Q: The target is the SOS-response repressor and protease LexA: MKALTTRQQEVFDLIRDHISQTGMPPTRAEIAQRLGFRSPNAAEEHLKALARKGAIEIVSGASRGIRLLTEEEQGLPLIGRVAAGEPLLAQQHN

The starting antibody Fv is: VH: QVQLVQSGAEVKKPGASVKVSCKAFGYTFEDDATHWVRQAPGQGLEWVGWIIADDGYTNYAQKFQGRVTMTRDTSISTAYMELSRLRSDDTAVYYCARGNIDLYEIDIWGQGTMVTVSS VL: DIQMTQSPSSVSASVGDRVTIACRASESINDNLNWYQQRPGKAPQLLIYAASNLESGVPSRFSGSGSGTDFTLTINSLQPEDFATYYCQQYNVNIRTFGGGTKLEIK

Co-folded model of the target and the binder:
Amino acid sequence: MKALTTRQQEVFDLIRDHISQTGMPPTRAEIAQRLGFRSPNAAEEHLKALARKGAIEIVSGASRGIRLLTEEEQGLPLIGRVAAGEPLLAQQHN
Amino acid sequence: QVQLVQSGAEVKKPGASVKVSCKAFGYTFEDDATHWVRQAPGQGLEWVGWIIADDGYTNYAQKFQGRVTMTRDTSISTAYMELSRLRSDDTAVYYCARGNIDLYEIDIWGQGTMVTVSS
Amino acid sequence: DIQMTQSPSSVSASVGDRVTIACRASESINDNLNWYQQRPGKAPQLLIYAASNLESGVPSRFSGSGSGTDFTLTINSLQPEDFATYYCQQYNVNIRTFGGGTKLEIK
């Protein structure tokens, strides 16, 4: 995973902290309000940048549709299981 | 001070390509986007596309899809726009401009680059 | 791409007049609309963001209104420095589009 920019890290940390404190991700509007963005569209652009870097997954159609990817998910493309007859899911690590 | 400095005027024949550069000063180039906007003589503003400097992500207006390529070199804080298969109605001043992602606005504009396409 | 249609294409007015410029989007853009002023030979400058919010330093004689598809820019008590071309620009989607512009000329 590429390093996050300072602003991307701020957005990521906000999402993580909001989930920790409330049990659910913030909305785009809440991100924008908290970080001083002029609109939810600016927050959405930062979220898309985080998703392109593999830090989060965006679930379309939901205002709170943000999932933080684990360190394992960040380090691996979603390549499926080894098809050689044995699943190695628990043993794969970056 | 914050500014964008563009490469000089170009004269091209139909069918050729042009590559315009845009060097950023006085801000963290990687944090923002660079927009490209053109203005034909006596005409209005036309958005060509943008590039996010951090990861090189682009979007282009439908009209230019397949003919425009935007790139950047973050080591020299420079964005580029290349337009191929030029025709006479591509004659315009091409501006680069900073897109402040947090504010979702185009706020600092380069001086413009005149591209003339004539046979 | 979202089409932005401005009207009128030009208007003549006198100092002190009230001028209204219209902008229509081909689909709803909520309030995701900027207005720019471009003086001859200069780069555009932002006047209004989010349809109705004045950018810092913009005189209060400028105002914007509308949402959805129909928007207006109003200049109350026109001043000599207001003679310029005005553009609306949507940012509802990543692919931005400008209106065709409205040239404001001294009568």

A: All structures and outcomes here are model predictions, so experiments might show something different.

Q: Numbering each chain sequentially, heavy-chain D54 touches LexA's T5, hydrogen-bonds to Q8 and forms a salt bridge with K53, while light-chain N94 grazes LexA's E45 and K48. Is predicted binding worse or better with D54F and N94Y?

A: Far worse, so the starting design remains the template, the one that changes are made on. No reliable pose emerges. Phenylalanine cannot supply aspartate's charge or hydrogen bond, but either change could be responsible.

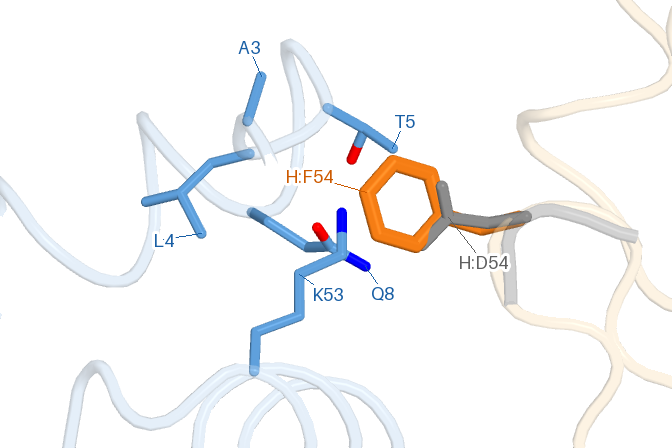
Heavy-chain D54F is laid onto the earlier pose near LexA's T5, Q8 and K53, with the old side chain gray, the new one orange and target residues blue. Each close-up shows one of several predicted models, with close polar atoms joined by dashes; the text goes by what most predictions agree on, which may be fewer bonds.

Q: Would the antibody bind better or worse after light-chain N94S alone, replacing that loosely engaged asparagine?

A: Better, by prediction, and this design becomes the template. S94 hydrogen-bonds to LexA's E45, and heavy-chain Y104 gains a hydrogen bond to the same glutamate. The short hydroxyl side chain probably fits beside that carboxylate more readily than the amide does.

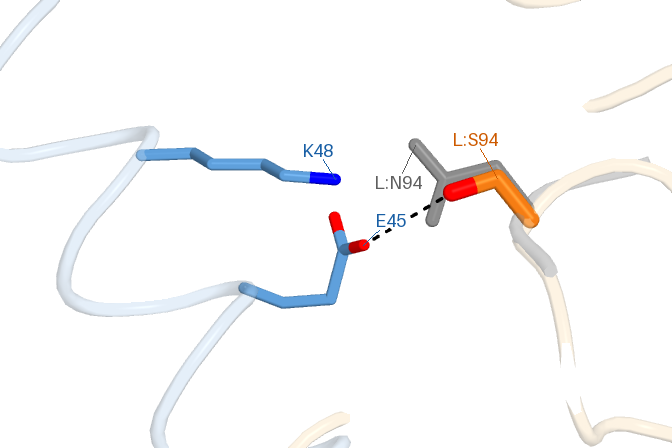
Light-chain N94S is shown with LexA's E45 and K48.

Q: Heavy-chain Y57 rests against LexA's R52, and light-chain E55 only brushes LexA's R38 in this template. If a design with Y57W and E55D were built, would it beat the template?

A: Probably not; it is predicted to fall far short, with no dependable pose. A larger ring and a shorter acid might each fit their arginine less well, but this pair cannot separate them.

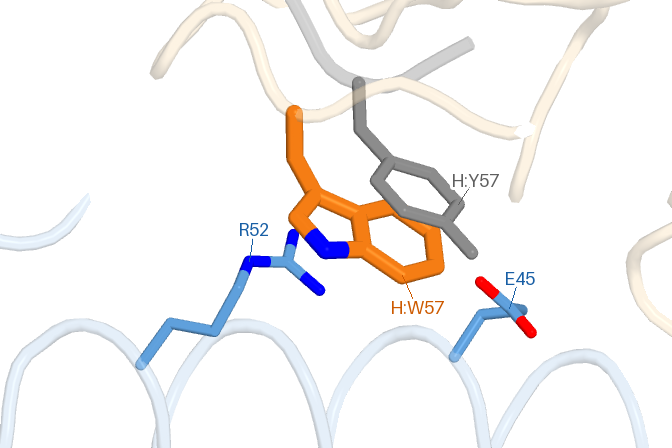
Heavy-chain Y57W is shown with LexA's E45 and R52.

Q: What is the expected effect of heavy-chain Y57L, replacing the ring on LexA's R52, together with light-chain N32S, where asparagine skims LexA's S39 and N41?

A: Binding is expected to drop sharply. The antibody cannot be placed with confidence. Leucine lacks a flat face to lay against arginine, which may matter, though the serine could also contribute.

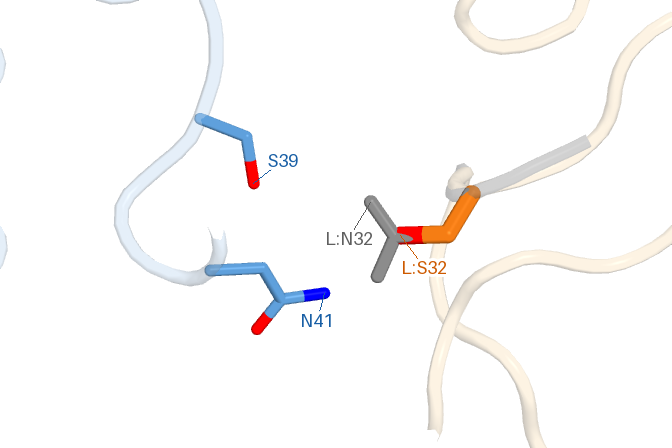
Light-chain N32S is laid onto the earlier pose beside LexA's S39 and N41.

Q: In CDR-H3, heavy-chain D102 forms a salt bridge with LexA's R7, contacts F37, hydrogen-bonds to H46 and bonds backbone to backbone with R38. Heavy-chain Y104 lies against LexA's N41, A42 and E45, hydrogen-bonding to the last. Is binding worse or better with D102W and Y104V?

A: Far worse in the prediction, with no settled pose. Tryptophan puts bulk where a small acid links several partners, and valine gives up both ring and hydroxyl. Either could plausibly disrupt the loop's fit.

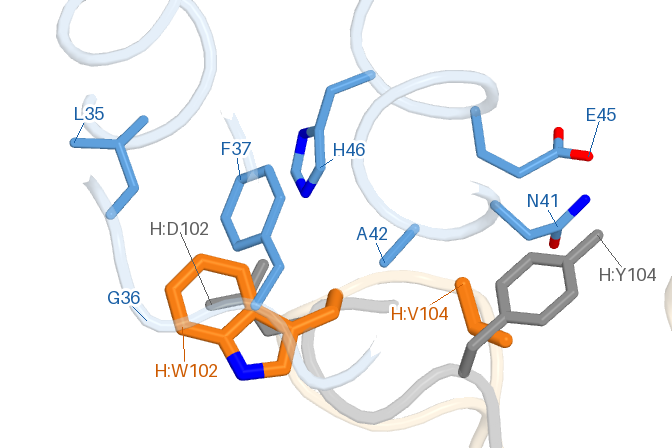
Heavy-chain D102W and Y104V are shown with LexA's F37, N41, A42, E45 and H46.

Q: Would the antibody bind better or worse after heavy-chain Y57W alone, at the contact with LexA's R52?

A: Worse, the prediction suggests. Tryptophan still lies against R52, so the contacts do not explain the loss. The drop is milder than with light-chain E55D included, which suggests that shortening that acid does additional harm.

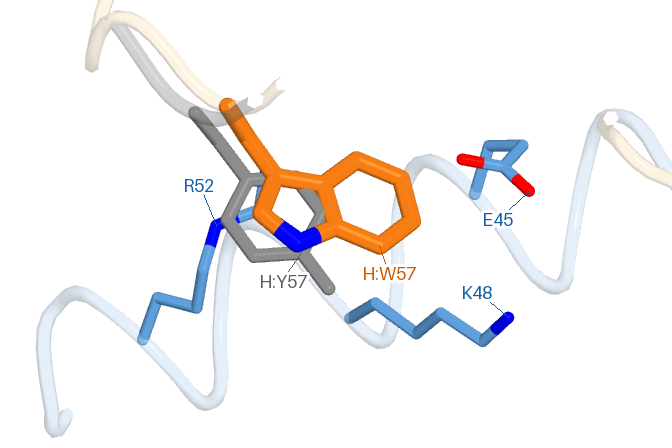
Heavy-chain Y57W is shown with LexA's E45, K48 and R52.

Q: Suppose heavy-chain Y57E replaces the ring on LexA's R52, and heavy-chain D102S replaces the acid between LexA's R7 and H46. Would that beat the template?

A: Probably not; its computed binding is much poorer, and its pose is uncertain. Glutamate could in principle pair with R52, but it sacrifices the aromatic surface, while serine cannot keep the salt bridge to R7. Their shares of the loss are unknown.

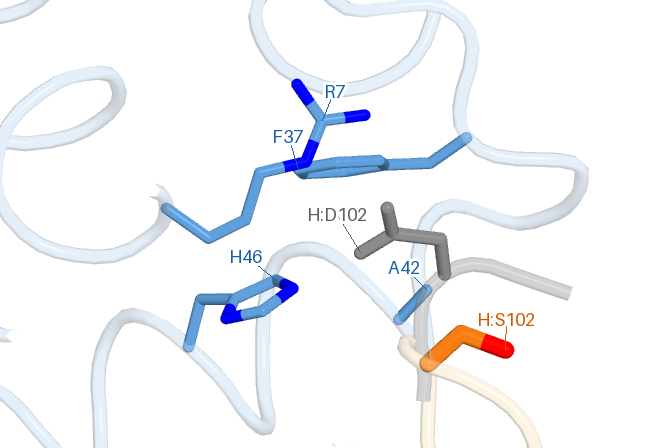
Heavy-chain D102S is laid onto the earlier pose among LexA's R7, F37, A42 and H46.

Q: Light-chain Y49, a framework residue, leans on LexA's R38. What should I expect from Y49D combined with heavy-chain Y57W at the contact with LexA's R52?

A: Binding is expected to diminish. D49 keeps contact with R38 and adds a salt bridge, while W57 stays on R52. Since Y57W also loses alone, the new charge pair apparently fails to make up for it.

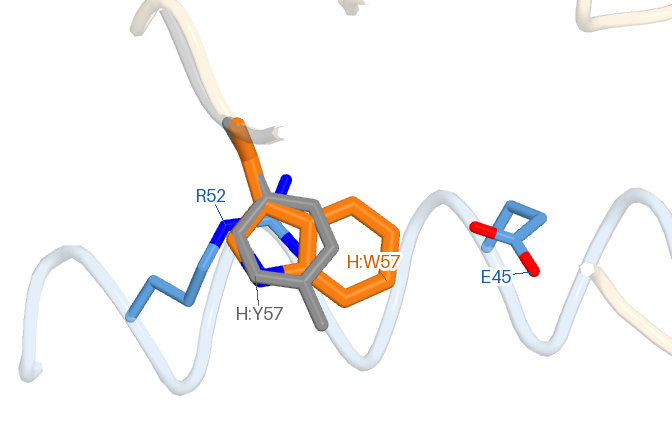
Heavy-chain Y57W is shown beside LexA's E45 and R52.

Q: Heavy-chain Y104 covers LexA's N41, A42 and E45, and heavy-chain E105 forms a salt bridge with LexA's R38. Is binding worse or better with Y104L and E105P?

A: It is predicted to be far worse, and no convincing pose results. Leucine cannot hydrogen-bond to E45 as tyrosine does, and proline removes a charge while constraining the backbone. Any of these might unsettle CDR-H3.

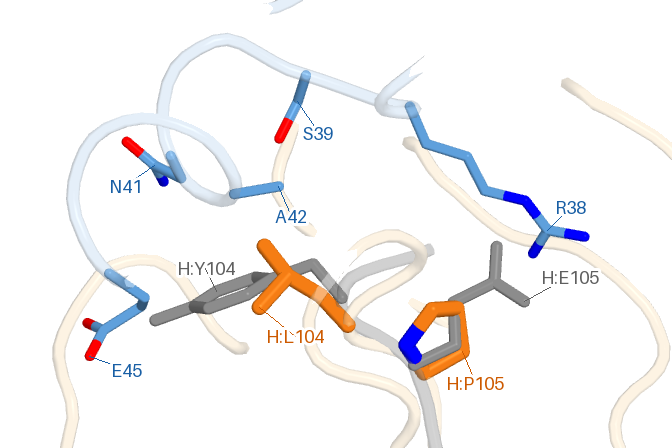
Heavy-chain Y104L and E105P are shown with LexA's R38, N41, A42 and E45.

Q: Heavy-chain D55 forms a salt bridge with LexA's R52. Would the antibody bind better or worse after D55F?

A: Much worse, as modelled, with no trustworthy pose. This single change points to D55 itself as important. A bulky, uncharged ring probably suits the basic patch around LexA's R52 and K53 poorly.

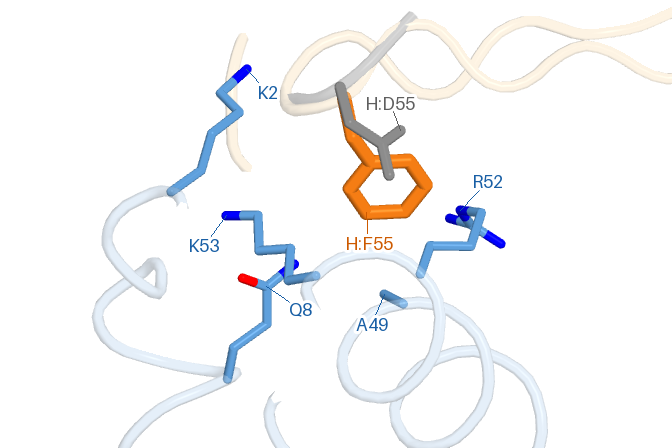
Heavy-chain D55F is laid onto the earlier pose near LexA's Q8, A49, R52 and K53.

Q: Heavy-chain D54 meets LexA's T5, Q8 and K53, and its neighbour D55 pairs with LexA's R52. Would a design with D54I and D55E beat the template?

A: Probably not; it ranks far lower in predicted binding and has no clear pose. Isoleucine cannot make D54's polar contacts, a likely cost. Glutamate keeps the charge at 55, but whether its extra length is tolerated remains open.

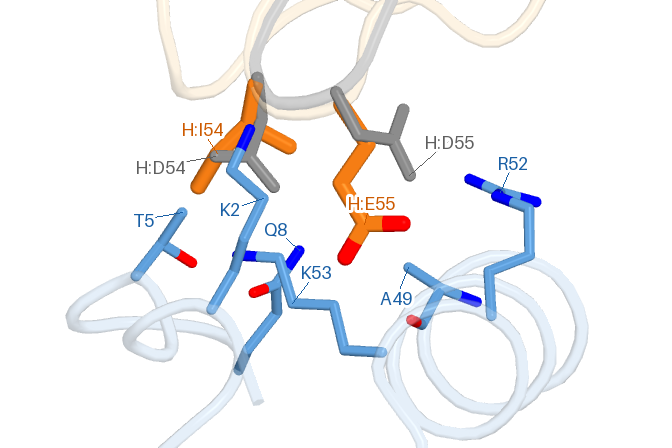
Heavy-chain D54I and D55E are laid onto the earlier pose near LexA's T5, Q8, R52 and K53.

Q: In CDR-L3, light-chain Y91 makes a backbone hydrogen bond to LexA's N41, and light-chain S94 bonds to LexA's E45. What is the expected effect of Y91H with S94T?

A: Binding is expected to improve, and both changes enter the template. H91 keeps the backbone bond, T94 bonds to LexA's K48 instead of E45, and heavy-chain I52 gains contact with E45. The antibody may sit more snugly on this helix, though neither change can be credited alone.

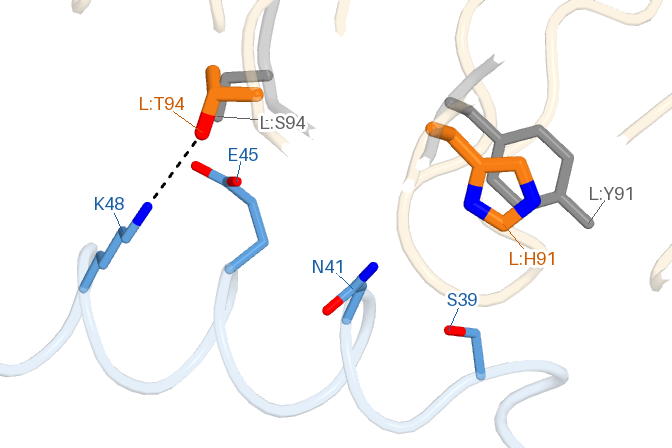
Light-chain Y91H and S94T are shown with LexA's S39, N41, E45 and K48.

Q: Is binding worse or better with heavy-chain Y57N and E105G, which replace the ring on LexA's R52 and an acid paired with LexA's R38?

A: Far worse, according to the prediction. Neither new residue holds a lasting contact. Heavy-chain W50 and I52 lose their packing against LexA's E45, and heavy-chain Y104 loses its hydrogen bond there, although heavy-chain D31 gains one to LexA's T5. Removing two arginine contacts seems to shift the wider interface.

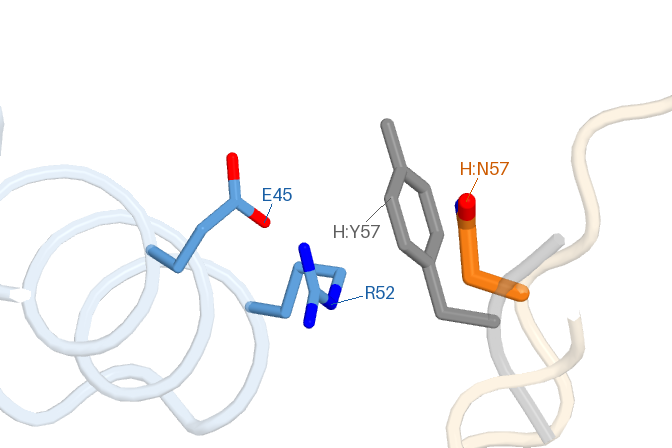
Heavy-chain Y57N is shown with LexA's E45 and R52.

Q: Would the antibody bind better or worse after heavy-chain D54N, at the acid touching LexA's T5, Q8 and K53?

A: Its modelled binding is far worse, without a reliable pose. Asparagine has nearly the same shape and can still hydrogen-bond, so the negative charge facing K53 is probably what matters. That also fits the losses in the designs carrying phenylalanine or isoleucine here.

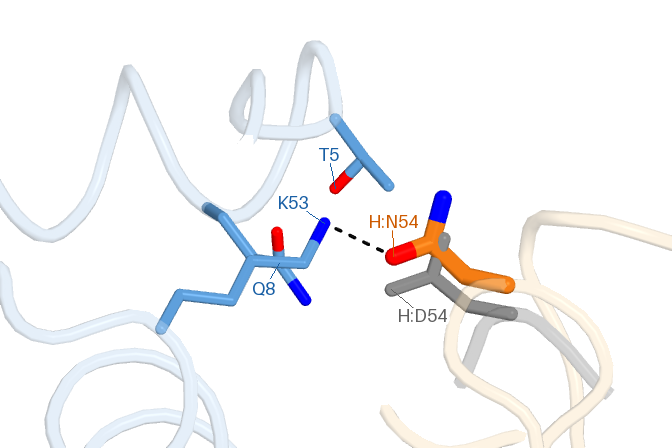
Heavy-chain D54N is shown with LexA's T5, Q8 and K53.

Q: Light-chain N32 hydrogen-bonds to LexA's S39 in the current template. Would an N32T design beat it?

A: Probably not; it is predicted to fall short. Threonine loses that bond and only grazes LexA's N41, and heavy-chain I52 loses contact with LexA's E45. The shorter, branched side chain may be unable to reach S39.

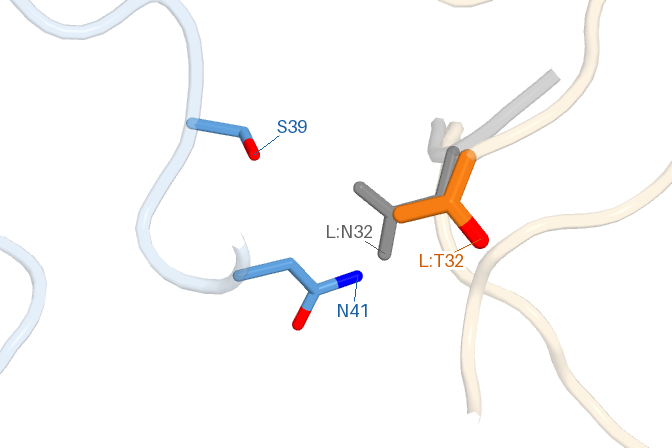
Light-chain N32T is shown with LexA's S39 and N41.

Q: Light-chain V93 has no consistent contact with the target, while light-chain T94 bonds to LexA's K48. What should V93S with T94S do?

A: They are expected to strengthen binding, and this design becomes the template. S93 lightly touches LexA's N41, and S94 regains the bond to LexA's E45. Small polar residues seem to suit this stretch, but the two effects cannot be separated.

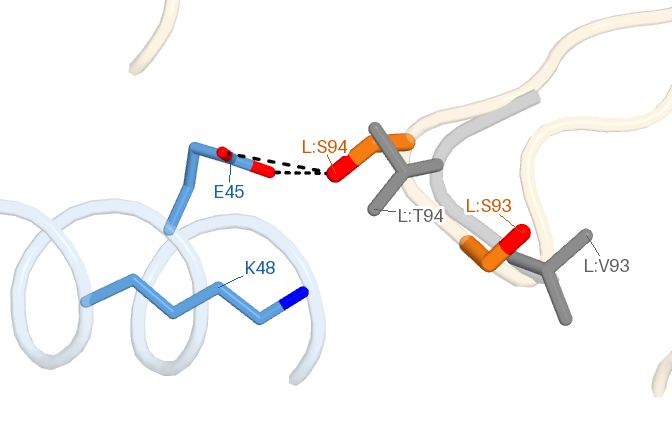
Light-chain V93S and T94S are shown with LexA's E45 and K48.

Q: With those serines brushing LexA's N41 and bonding to its E45, is binding worse or better after light-chain S93T and S94G?

A: Worse, by prediction, so the template stays. T93 still brushes N41, but G94 makes no stable contact. Losing the hydroxyl at 94 is a plausible cause, since both serine and threonine find a partner there, though T93 may contribute.

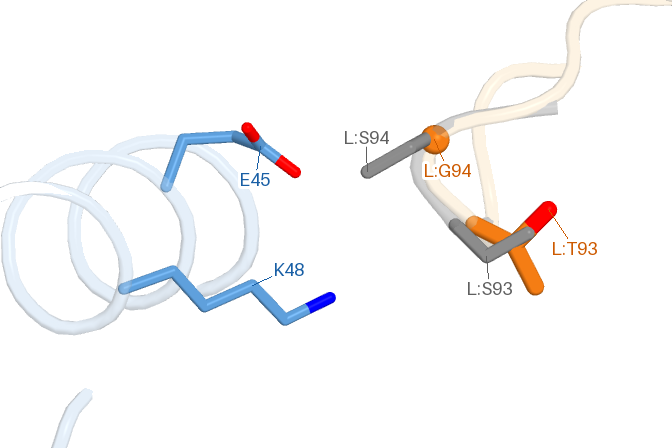
Light-chain S93T and S94G are shown with LexA's E45 and K48.

Q: Which design comes out best overall?

A: The one carrying light-chain Y91H, V93S and N94S, with the heavy chain unchanged. Its predicted binding is far better than the starting design's, and its interface is modelled with moderate confidence.

Its sequence is: VH: QVQLVQSGAEVKKPGASVKVSCKAFGYTFEDDATHWVRQAPGQGLEWVGWIIADDGYTNYAQKFQGRVTMTRDTSISTAYMELSRLRSDDTAVYYCARGNIDLYEIDIWGQGTMVTVSS VL: DIQMTQSPSSVSASVGDRVTIACRASESINDNLNWYQQRPGKAPQLLIYAASNLESGVPSRFSGSGSGTDFTLTINSLQPEDFATYYCQQHNSSIRTFGGGTKLEIK

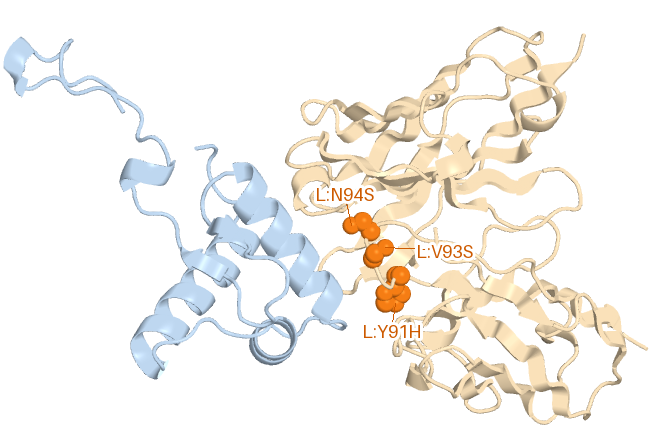
The final complex shows LexA in pale blue and the antibody in pale orange, with side chains that differ from the start as orange spheres.

Q: What does this target want from a binder?

A: The predictions favor acids facing LexA's basic residues: heavy-chain D54 at K53, D55 at R52, D102 at R7 and E105 at R38, with light-chain E55 also pairing with R38. The evidence is most direct for D54 and D55, where single changes are very costly; the others change only in pairs.

They also favor tyrosine at heavy-chain 57, against LexA's R52, where even tryptophan does less well. On the same helix, LexA's E45 is surrounded by heavy-chain W50, I52, I101 and Y104, and takes hydrogen bonds from Y104 and light-chain S94. The light chain does best with modest polar side chains: asparagine at 32 to reach LexA's S39, and serines at 93 and 94, beside backbone bonds from H91 and N92 to LexA's N41.

The predictions argue against neutralizing the acids, swapping them for bulky hydrophobic residues, or replacing heavy-chain Y57 or Y104. At light-chain 94, they favor keeping a small side chain with a hydroxyl.